Nanobody design against an Lrp/AsnC family transcriptional regulator

The target is an Lrp/AsnC family transcriptional regulator, with this sequence: MPLAYVLINTARGSEDKVLNELKKVEGIIEVHTLYGMYDIIAKVEIKDTEDKFKENITWKIRRISEVESTITLVVADPY

The starting nanobody, numbered sequentially rather than by an antibody scheme, is: QVQLVESGGGLVQVGGSLRLSCVVSGSIFSSYDVGWYRQAPGKRREMVADILSSGSIYYAGSVKGRFTISRDNAKKTSYLQMNNVKPEDTGVYYCRLASDTAYWGQGTQVTVSS

The predicted pose of the binder on its target:
Amino acid sequence: MPLAYVLINTARGSEDKVLNELKKVEGIIEVHTLYGMYDIIAKVEIKDTEDKFKENITWKIRRISEVESTITLVVADPY
Amino acid sequence: QVQLVESGGGLVQVGGSLRLSCVVSGSIFSSYDVGWYRQAPGKRREMVADILSSGSIYYAGSVKGRFTISRDNAKKTSYLQMNNVKPEDTGVYYCRLASDTAYWGQGTQVTVSS
């Protein structure tokens, strides 16, 4: 199955709240807090077309009000 | 620079109707998802309705059937039509524009009186 990684920045002080919300999202395989430019990384399974992927996973992440930004990195070569 | 200005808030009687507007400047509006969120005092900000750039629409269960979200890409405007309002609809309503980065408006107060 194709994979993507979503890098997430949250509102200051909300990292734990967002992490807990992300654990409830179907299609997210792993979530971790990070040090550095981004607060959270989520490993995500891509099941659908690009438009459906946007609706299924991007919306589910971005609808969390404390999520300030996301960058989605689609795995180009699983090898 | 992206700016969002909400308007249309105010006092409305239980069972009444109110229409909120969110006018956006400084962006290619049609490529963004638009959301309306609300926050009552002492509560977390919650999603009310989303209309995606694809045209797909989602509502919170508490407002489904009563509220209608729409967008007019030519006017760079989103509307939230609030019908049959209830006391629990009271709060500050925010417009949110989202893609890789989220932008928020300043909010407009809606107060439902009995």

Every structure and binding outcome here is a prediction, and none has been measured.

The first trial is S56P/A98F. The binder's S56, in CDR2, hydrogen-bonds to target E55, while A98, in CDR3, has no stable contact. The pair yields a binder predicted to grip the target more firmly than the starting design, and it becomes the current lead. P56 makes no lasting contact, but F98 lies against target R62, V67 and S69. Binder A102 now rests on target E68, and binder R96 loses its hydrogen bonds to the backbone of target I64 and V67. The ring plausibly covers surface that alanine cannot reach, though proline may also help by stiffening CDR2.

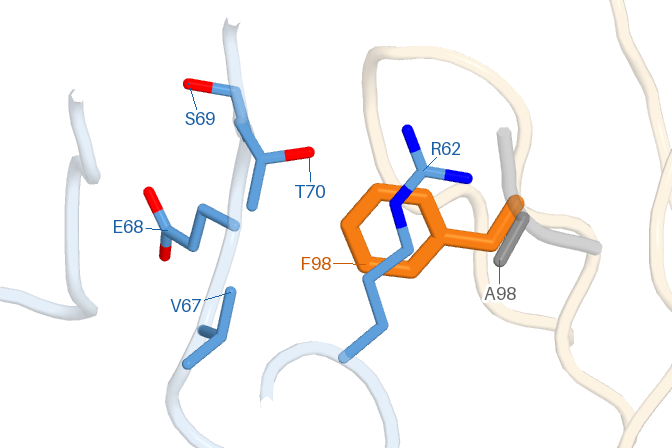
A98F beside target R62, V67 and S69, with the old side chain gray, the new one orange and target residues blue. Here and below, any dashes link polar atoms that lie close in one sampled model; the text goes by what most predictions agree on, which may be fewer bonds.

Trial 2 is R96G, at a CDR3 arginine that hydrogen-bonds to the backbone of target R62. The variant is predicted to bind far worse than the current lead. It cannot be placed reliably on the target, which suggests that the long, hydrogen-bonding side chain is an anchor.

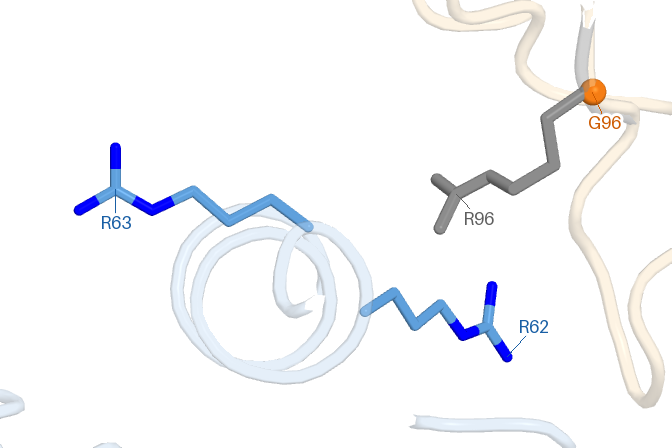
R96G, overlaid on the earlier pose, with target R62 and R63.

Trial 3, Y58R, replaces a CDR2 tyrosine that leans against target W59. In the prediction, this makes for a worse binder. No dependable complex emerges. Arginine is probably a poorer partner for the tryptophan here, and it adds positive charge to a helix already carrying target R62 and R63.

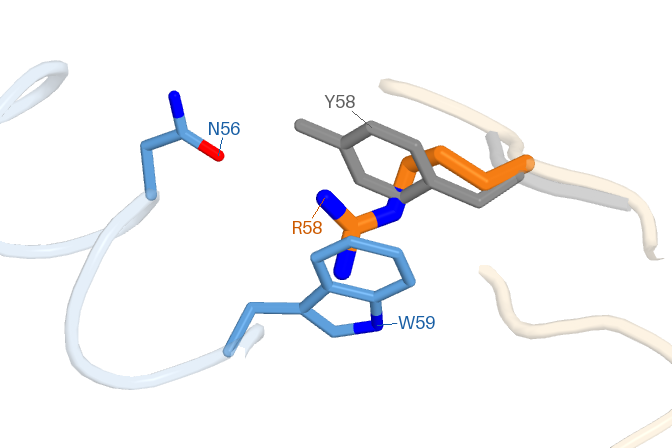
Y58R, overlaid on the earlier pose, with target N56 and W59.

Trial 4 tries R96K, again at the residue bonded to the backbone of target R62. Predicted binding resembles that of the current lead, which keeps its arginine. Lysine makes the same hydrogen bond, so a long, positively charged donor seems to be what matters.

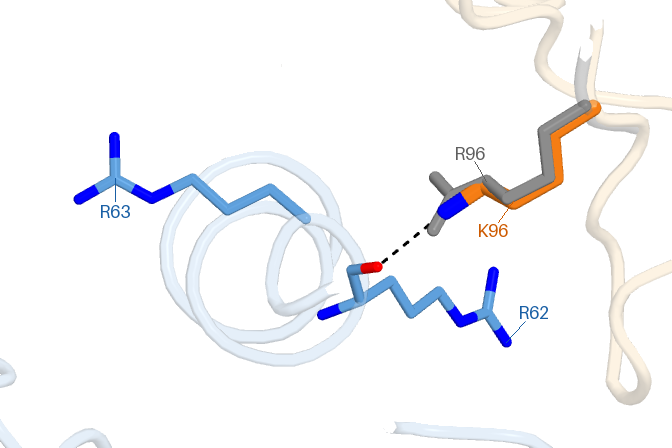
R96K with target R62 and R63.

Trial 5 combines D33R/Y58F/A102F. The binder's D33, in CDR1, grazes target R62, and Y58 meets target W59. A102 sits against target E68 and shares a main-chain hydrogen bond with it. The resulting binder is expected to grip far less firmly than the current lead. Its position on the target is uncertain. Repulsion between the new R33 and target R62 is one candidate, but the lost hydroxyl at 58 or the bulk at 102 could also be responsible.

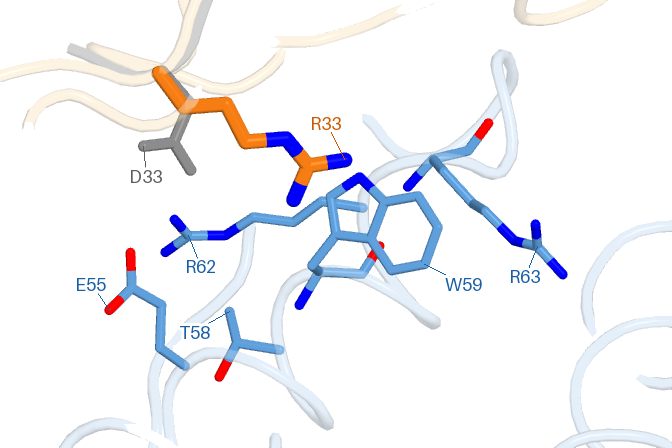
D33R, overlaid on the earlier pose, with target E55, W59 and R62.

Trial 6 is L52E, at a CDR2 leucine in contact with target E55 and W59. This variant is predicted to bind much worse. No convincing arrangement is found, likely because a carboxylate replaces a hydrophobic contact right beside the target's own glutamate.

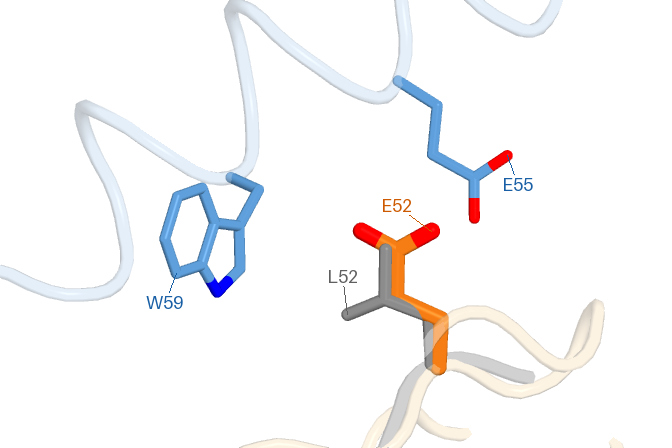
L52E, overlaid on the earlier pose, with target E55 and W59.

Trial 7 is L52M/R96P/A102I, at the binder residues touching target E55 and W59, the R62 backbone, and E68, respectively. Together they make for a far worse binder in the model. The complex is poorly defined. Proline cannot donate the hydrogen bond that arginine and lysine provide at 96, which may be explanation enough, so we learn little about the other substitutions.

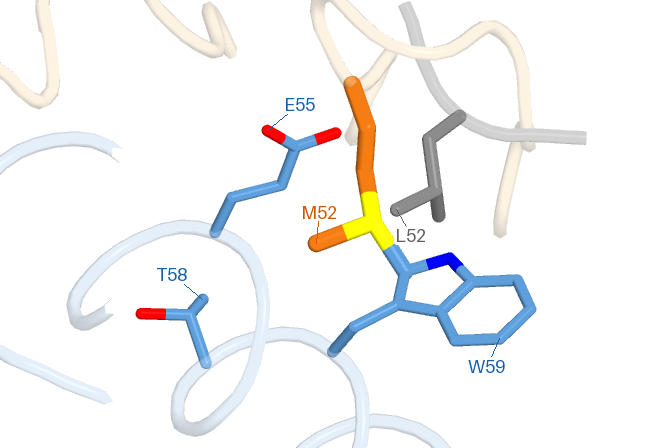
L52M with target E55, T58 and W59.

Trial 8 is S54G/F98V/D100G. The binder's S54 hydrogen-bonds to target E55, and F98 covers target R62, V67 and S69. D100 forms a salt bridge with target R62 and pairs backbone to backbone with target T70. Computed binding trails that of the current lead. With no trustworthy model of the complex, and each substitution removing a potentially useful group, this trial alone cannot identify the cause.

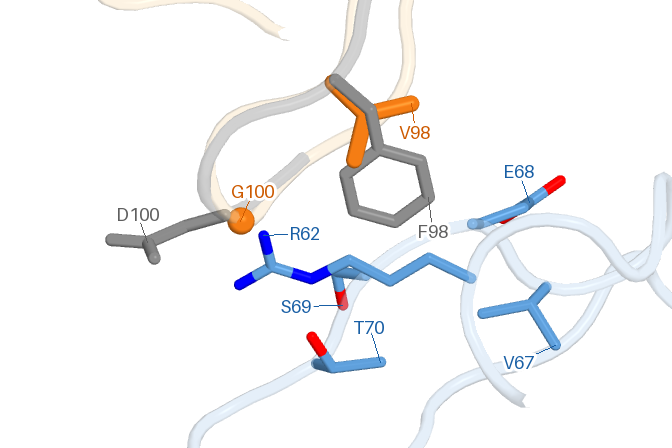
F98V and D100G with target R62, V67, S69 and T70.

Trial 9 takes D100G by itself, at the aspartate that engages target R62 and T70. It yields a binder predicted to hold the target more firmly, and becomes the current lead. The salt bridge goes, as does the backbone hydrogen bond from binder S99 to target R62. But G100 keeps the T70 pairing, and binder R96 recovers its bonds to the backbone of target I64 and V67. Glycine's flexibility probably lets CDR3 settle better against the target strand. The loss in trial 8 therefore points to S54G, F98V or both.

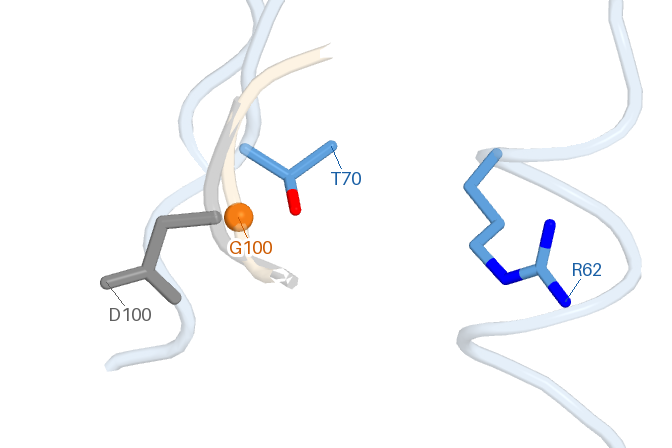
D100G with target R62 and T70.

Trial 10 is F98L/G100Q/A102S, all in CDR3. F98 contacts target R62 and S69, while G100 and A102 make main-chain bonds to target T70 and E68. The variant is predicted to bind far worse than the current lead. It finds no well-supported placement. Losing the flat ring, the glycine's freedom or the alanine's snug fit could each disturb the pairing with the strand.

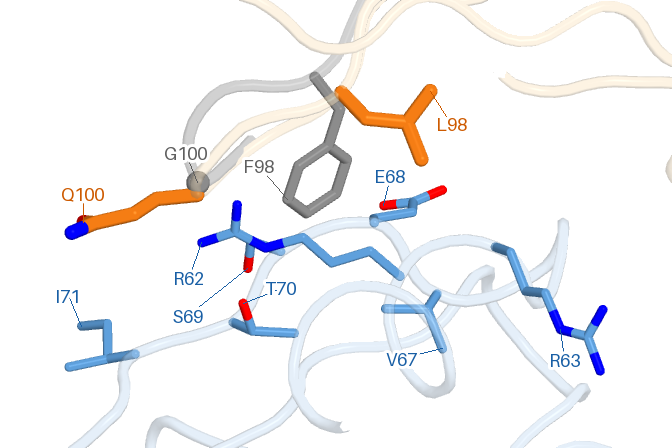
F98L and G100Q with target R62, E68, S69 and T70.

Trial 11, F98Y, adds a hydroxyl to the ring lying on target R62 and S69. This makes for a better predicted binder, which takes over as the current lead. Y98 stays on R62 and hydrogen-bonds to both the backbone and side chain of target T70, the likely source of the gain in this setting. In the framework, binder R45 now bonds to target S65 through its side chain instead of its backbone.

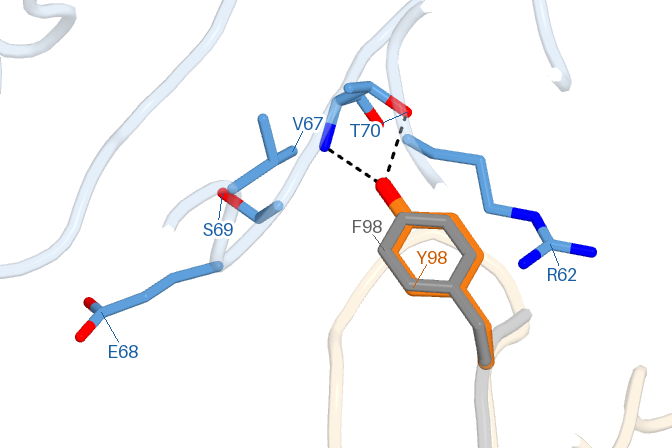
F98Y with target R62, S69 and T70.

Trial 12 is Y98F/S99W. Y98 has the contacts with target R62 and T70 just described, and binder S99 has no persistent partner. Modelled binding falls far behind that of the current lead. F98 touches target R62, V67, S69 and T70 without the hydrogen bonds, and W99 finds nothing to hold. The missing hydroxyl may contribute, and the tryptophan may strain the loop, but the contacts do not explain so large a drop.

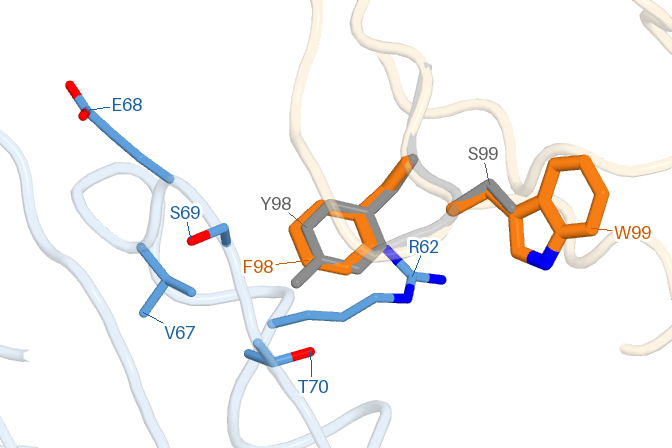
Y98F and S99W with target R62, V67, S69 and T70.

Trial 13 returns to L52E, in a lead where the binder's leucine contacts only target E55. The substitution yields a binder expected to grip far less firmly. Once more the docking is unresolved, consistent with repulsion between the glutamates.

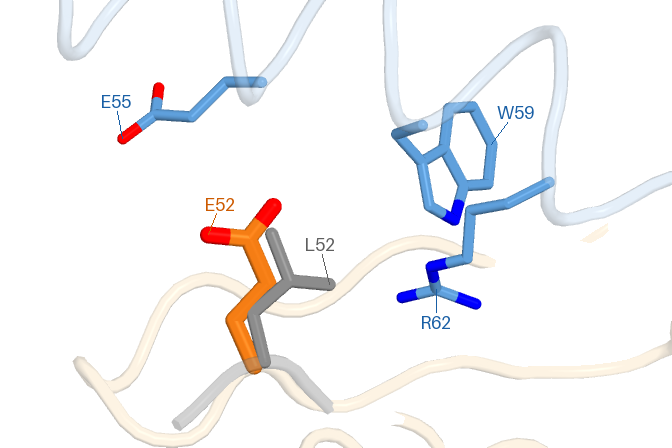
L52E, overlaid on the earlier pose, with target E55, W59 and R62.

Trial 14 is I57T/Y58W/Y98F. The binder's I57 has no regular contact, Y58 rests on target W59 and hydrogen-bonds to the backbone of target E55, and Y98 engages target R62 and T70. The variant is predicted to bind better and becomes the current lead. W58 spans target F53, W59 and R63, T57 brushes target F53, and F98 lies over target R62, S69 and T70. The neighbors rearrange too: binder L52 reaches target K52, and binder M47 moves from target W59 to R63, which binder Y37 no longer rests against. The broad indole, bridging aromatic and arginine side chains, is the most attractive explanation, although it is never tested alone.

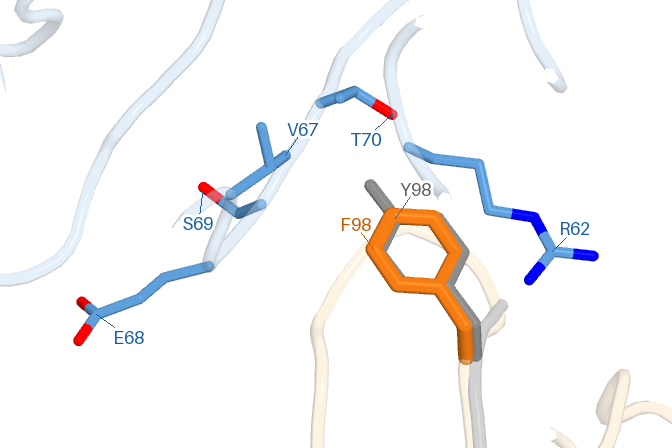
Y98F with target R62, S69 and T70.

Trial 15 is T57E/R96D/G100N. The binder's T57 lightly touches target F53, and G100 pairs with target T70. R96 bonds to the backbone of target R62 and V67, despite lying near the positive charge of R62. In the prediction, the combination makes for a far worse binder. No credible binding geometry results. Aspartate might seem a good match for R62, but it is short and cannot donate hydrogen bonds to backbone carbonyls. That fits the other results at 96, though the accompanying substitutions may also hurt.

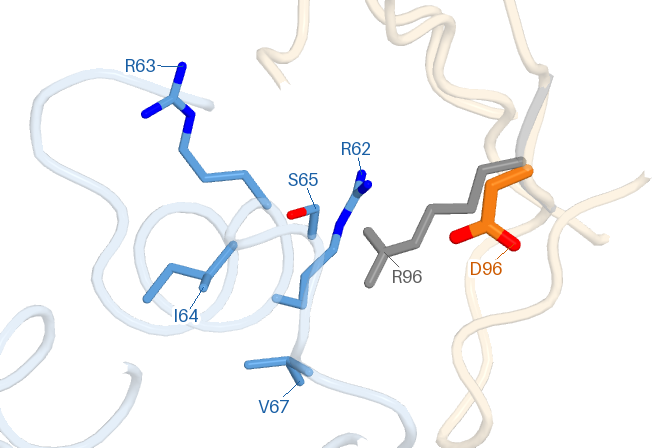
R96D, overlaid on the earlier pose, with target R62, I64 and V67.

Trial 16 is P56R/W58Y. The binder's P56 now nestles against target K52 and F53, and W58 against target F53, W59 and R63. Predicted binding trails that of the current lead by a wide margin. R56 forms a salt bridge with target E55, while Y58 reaches only W59. Binder L52 leaves target K52, binder D33 no longer presses on target R62, and binder D50 loses its salt bridge to that arginine. The new ion pair and some added framework contacts apparently cannot replace the packing around F53.

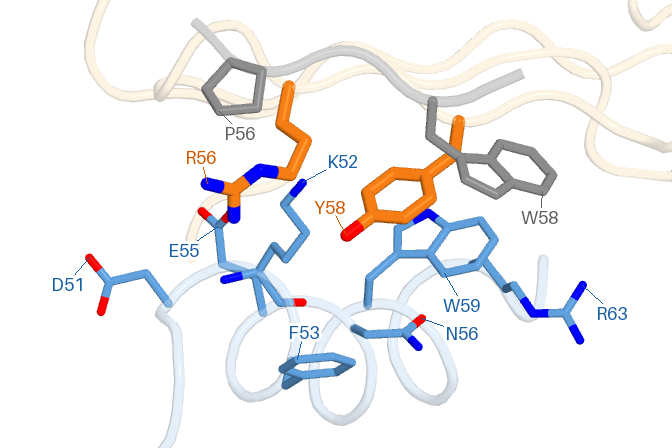
W58Y and P56R with target K52, F53, E55, W59 and R63.

Trial 17 revisits F98Y, with the ring now against target R62, S69 and T70. It yields a binder predicted to grip far less firmly than the current lead. Y98 retains only R62 and makes none of the T70 hydrogen bonds seen in trial 11. The same substitution has given opposite results, perhaps because the remodelled CDR2 seats the binder differently and leaves the hydroxyl without a partner.

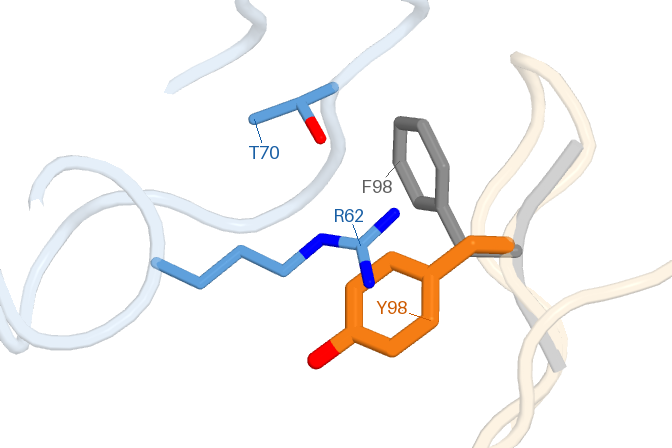
F98Y, with the old binder overlaid on the new pose, beside target R62 and T70.

Trial 18 is D33Y/T57V. The binder's D33 now lies against target R62 and forms a salt bridge with it, and T57 skims target F53. The variant is expected to bind much worse. Y33 contacts target W59 and R62, but the salt bridges to R62 from binder positions 33 and 50 both disappear. V57 has no lasting contact, and binder R45 lets go of target S65. Leaving R62 without its acidic partners is a likely cost, though the valine's share is unknown.

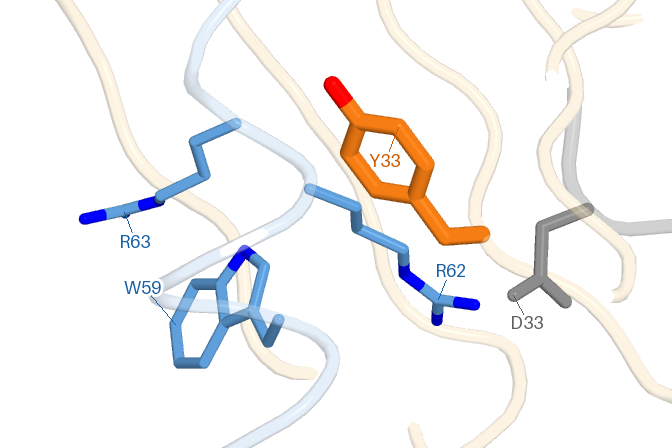
D33Y with target W59, R62 and R63.

The best design overall comes from trial 14 and carries S56P/I57T/Y58W/A98F/D100G. It is predicted to bind far better than the starting nanobody, with a confidently modelled interface. Its sequence is: QVQLVESGGGLVQVGGSLRLSCVVSGSIFSSYDVGWYRQAPGKRREMVADILSSGPTWYAGSVKGRFTISRDNAKKTSYLQMNNVKPEDTGVYYCRLFSGTAYWGQGTQVTVSS

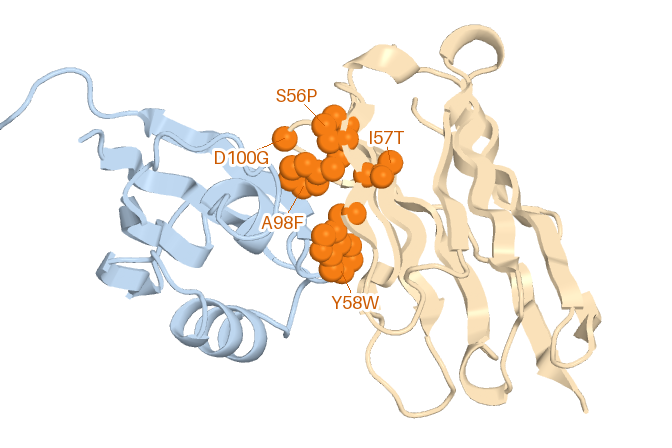
The final complex, with the target pale blue, the binder pale orange and side chains that differ from the start as orange spheres.

The predictions favor a binder that surrounds target R62. Binder D33 and D50 supply negative charge, an aromatic ring at 98 lies against the arginine, and a long cationic donor at 96 reaches its backbone. Arginine serves at 96, and lysine does about as well in an early lead. At 98, phenylalanine suits the final design, while tyrosine is favored only where its hydroxyl can bond to target T70. Along the target's E68 to T70 strand, the models favor main-chain pairing through small residues, G100 and A102.

On the patch formed by target K52, F53, W59 and R63, the predictions favor hydrophobic packing from binder L52, P56 and W58, although the evidence for the last two comes from combined substitutions. The framework contacts, never varied, complete the site: binder Y37, R45 and W104 meet target S65, M47 meets target R63, and R44 pairs with target E21 and E66.

The predictions argue against removing the donor at binder position 96, placing an acid at 52 beside target E55, or putting arginine at 58. Less directly, they discourage replacing D33 or enlarging 99, 100 and 102. A salt bridge is not automatically an asset either, since the design improves when D100 gives one up and R96 regains its hold on the target's backbone.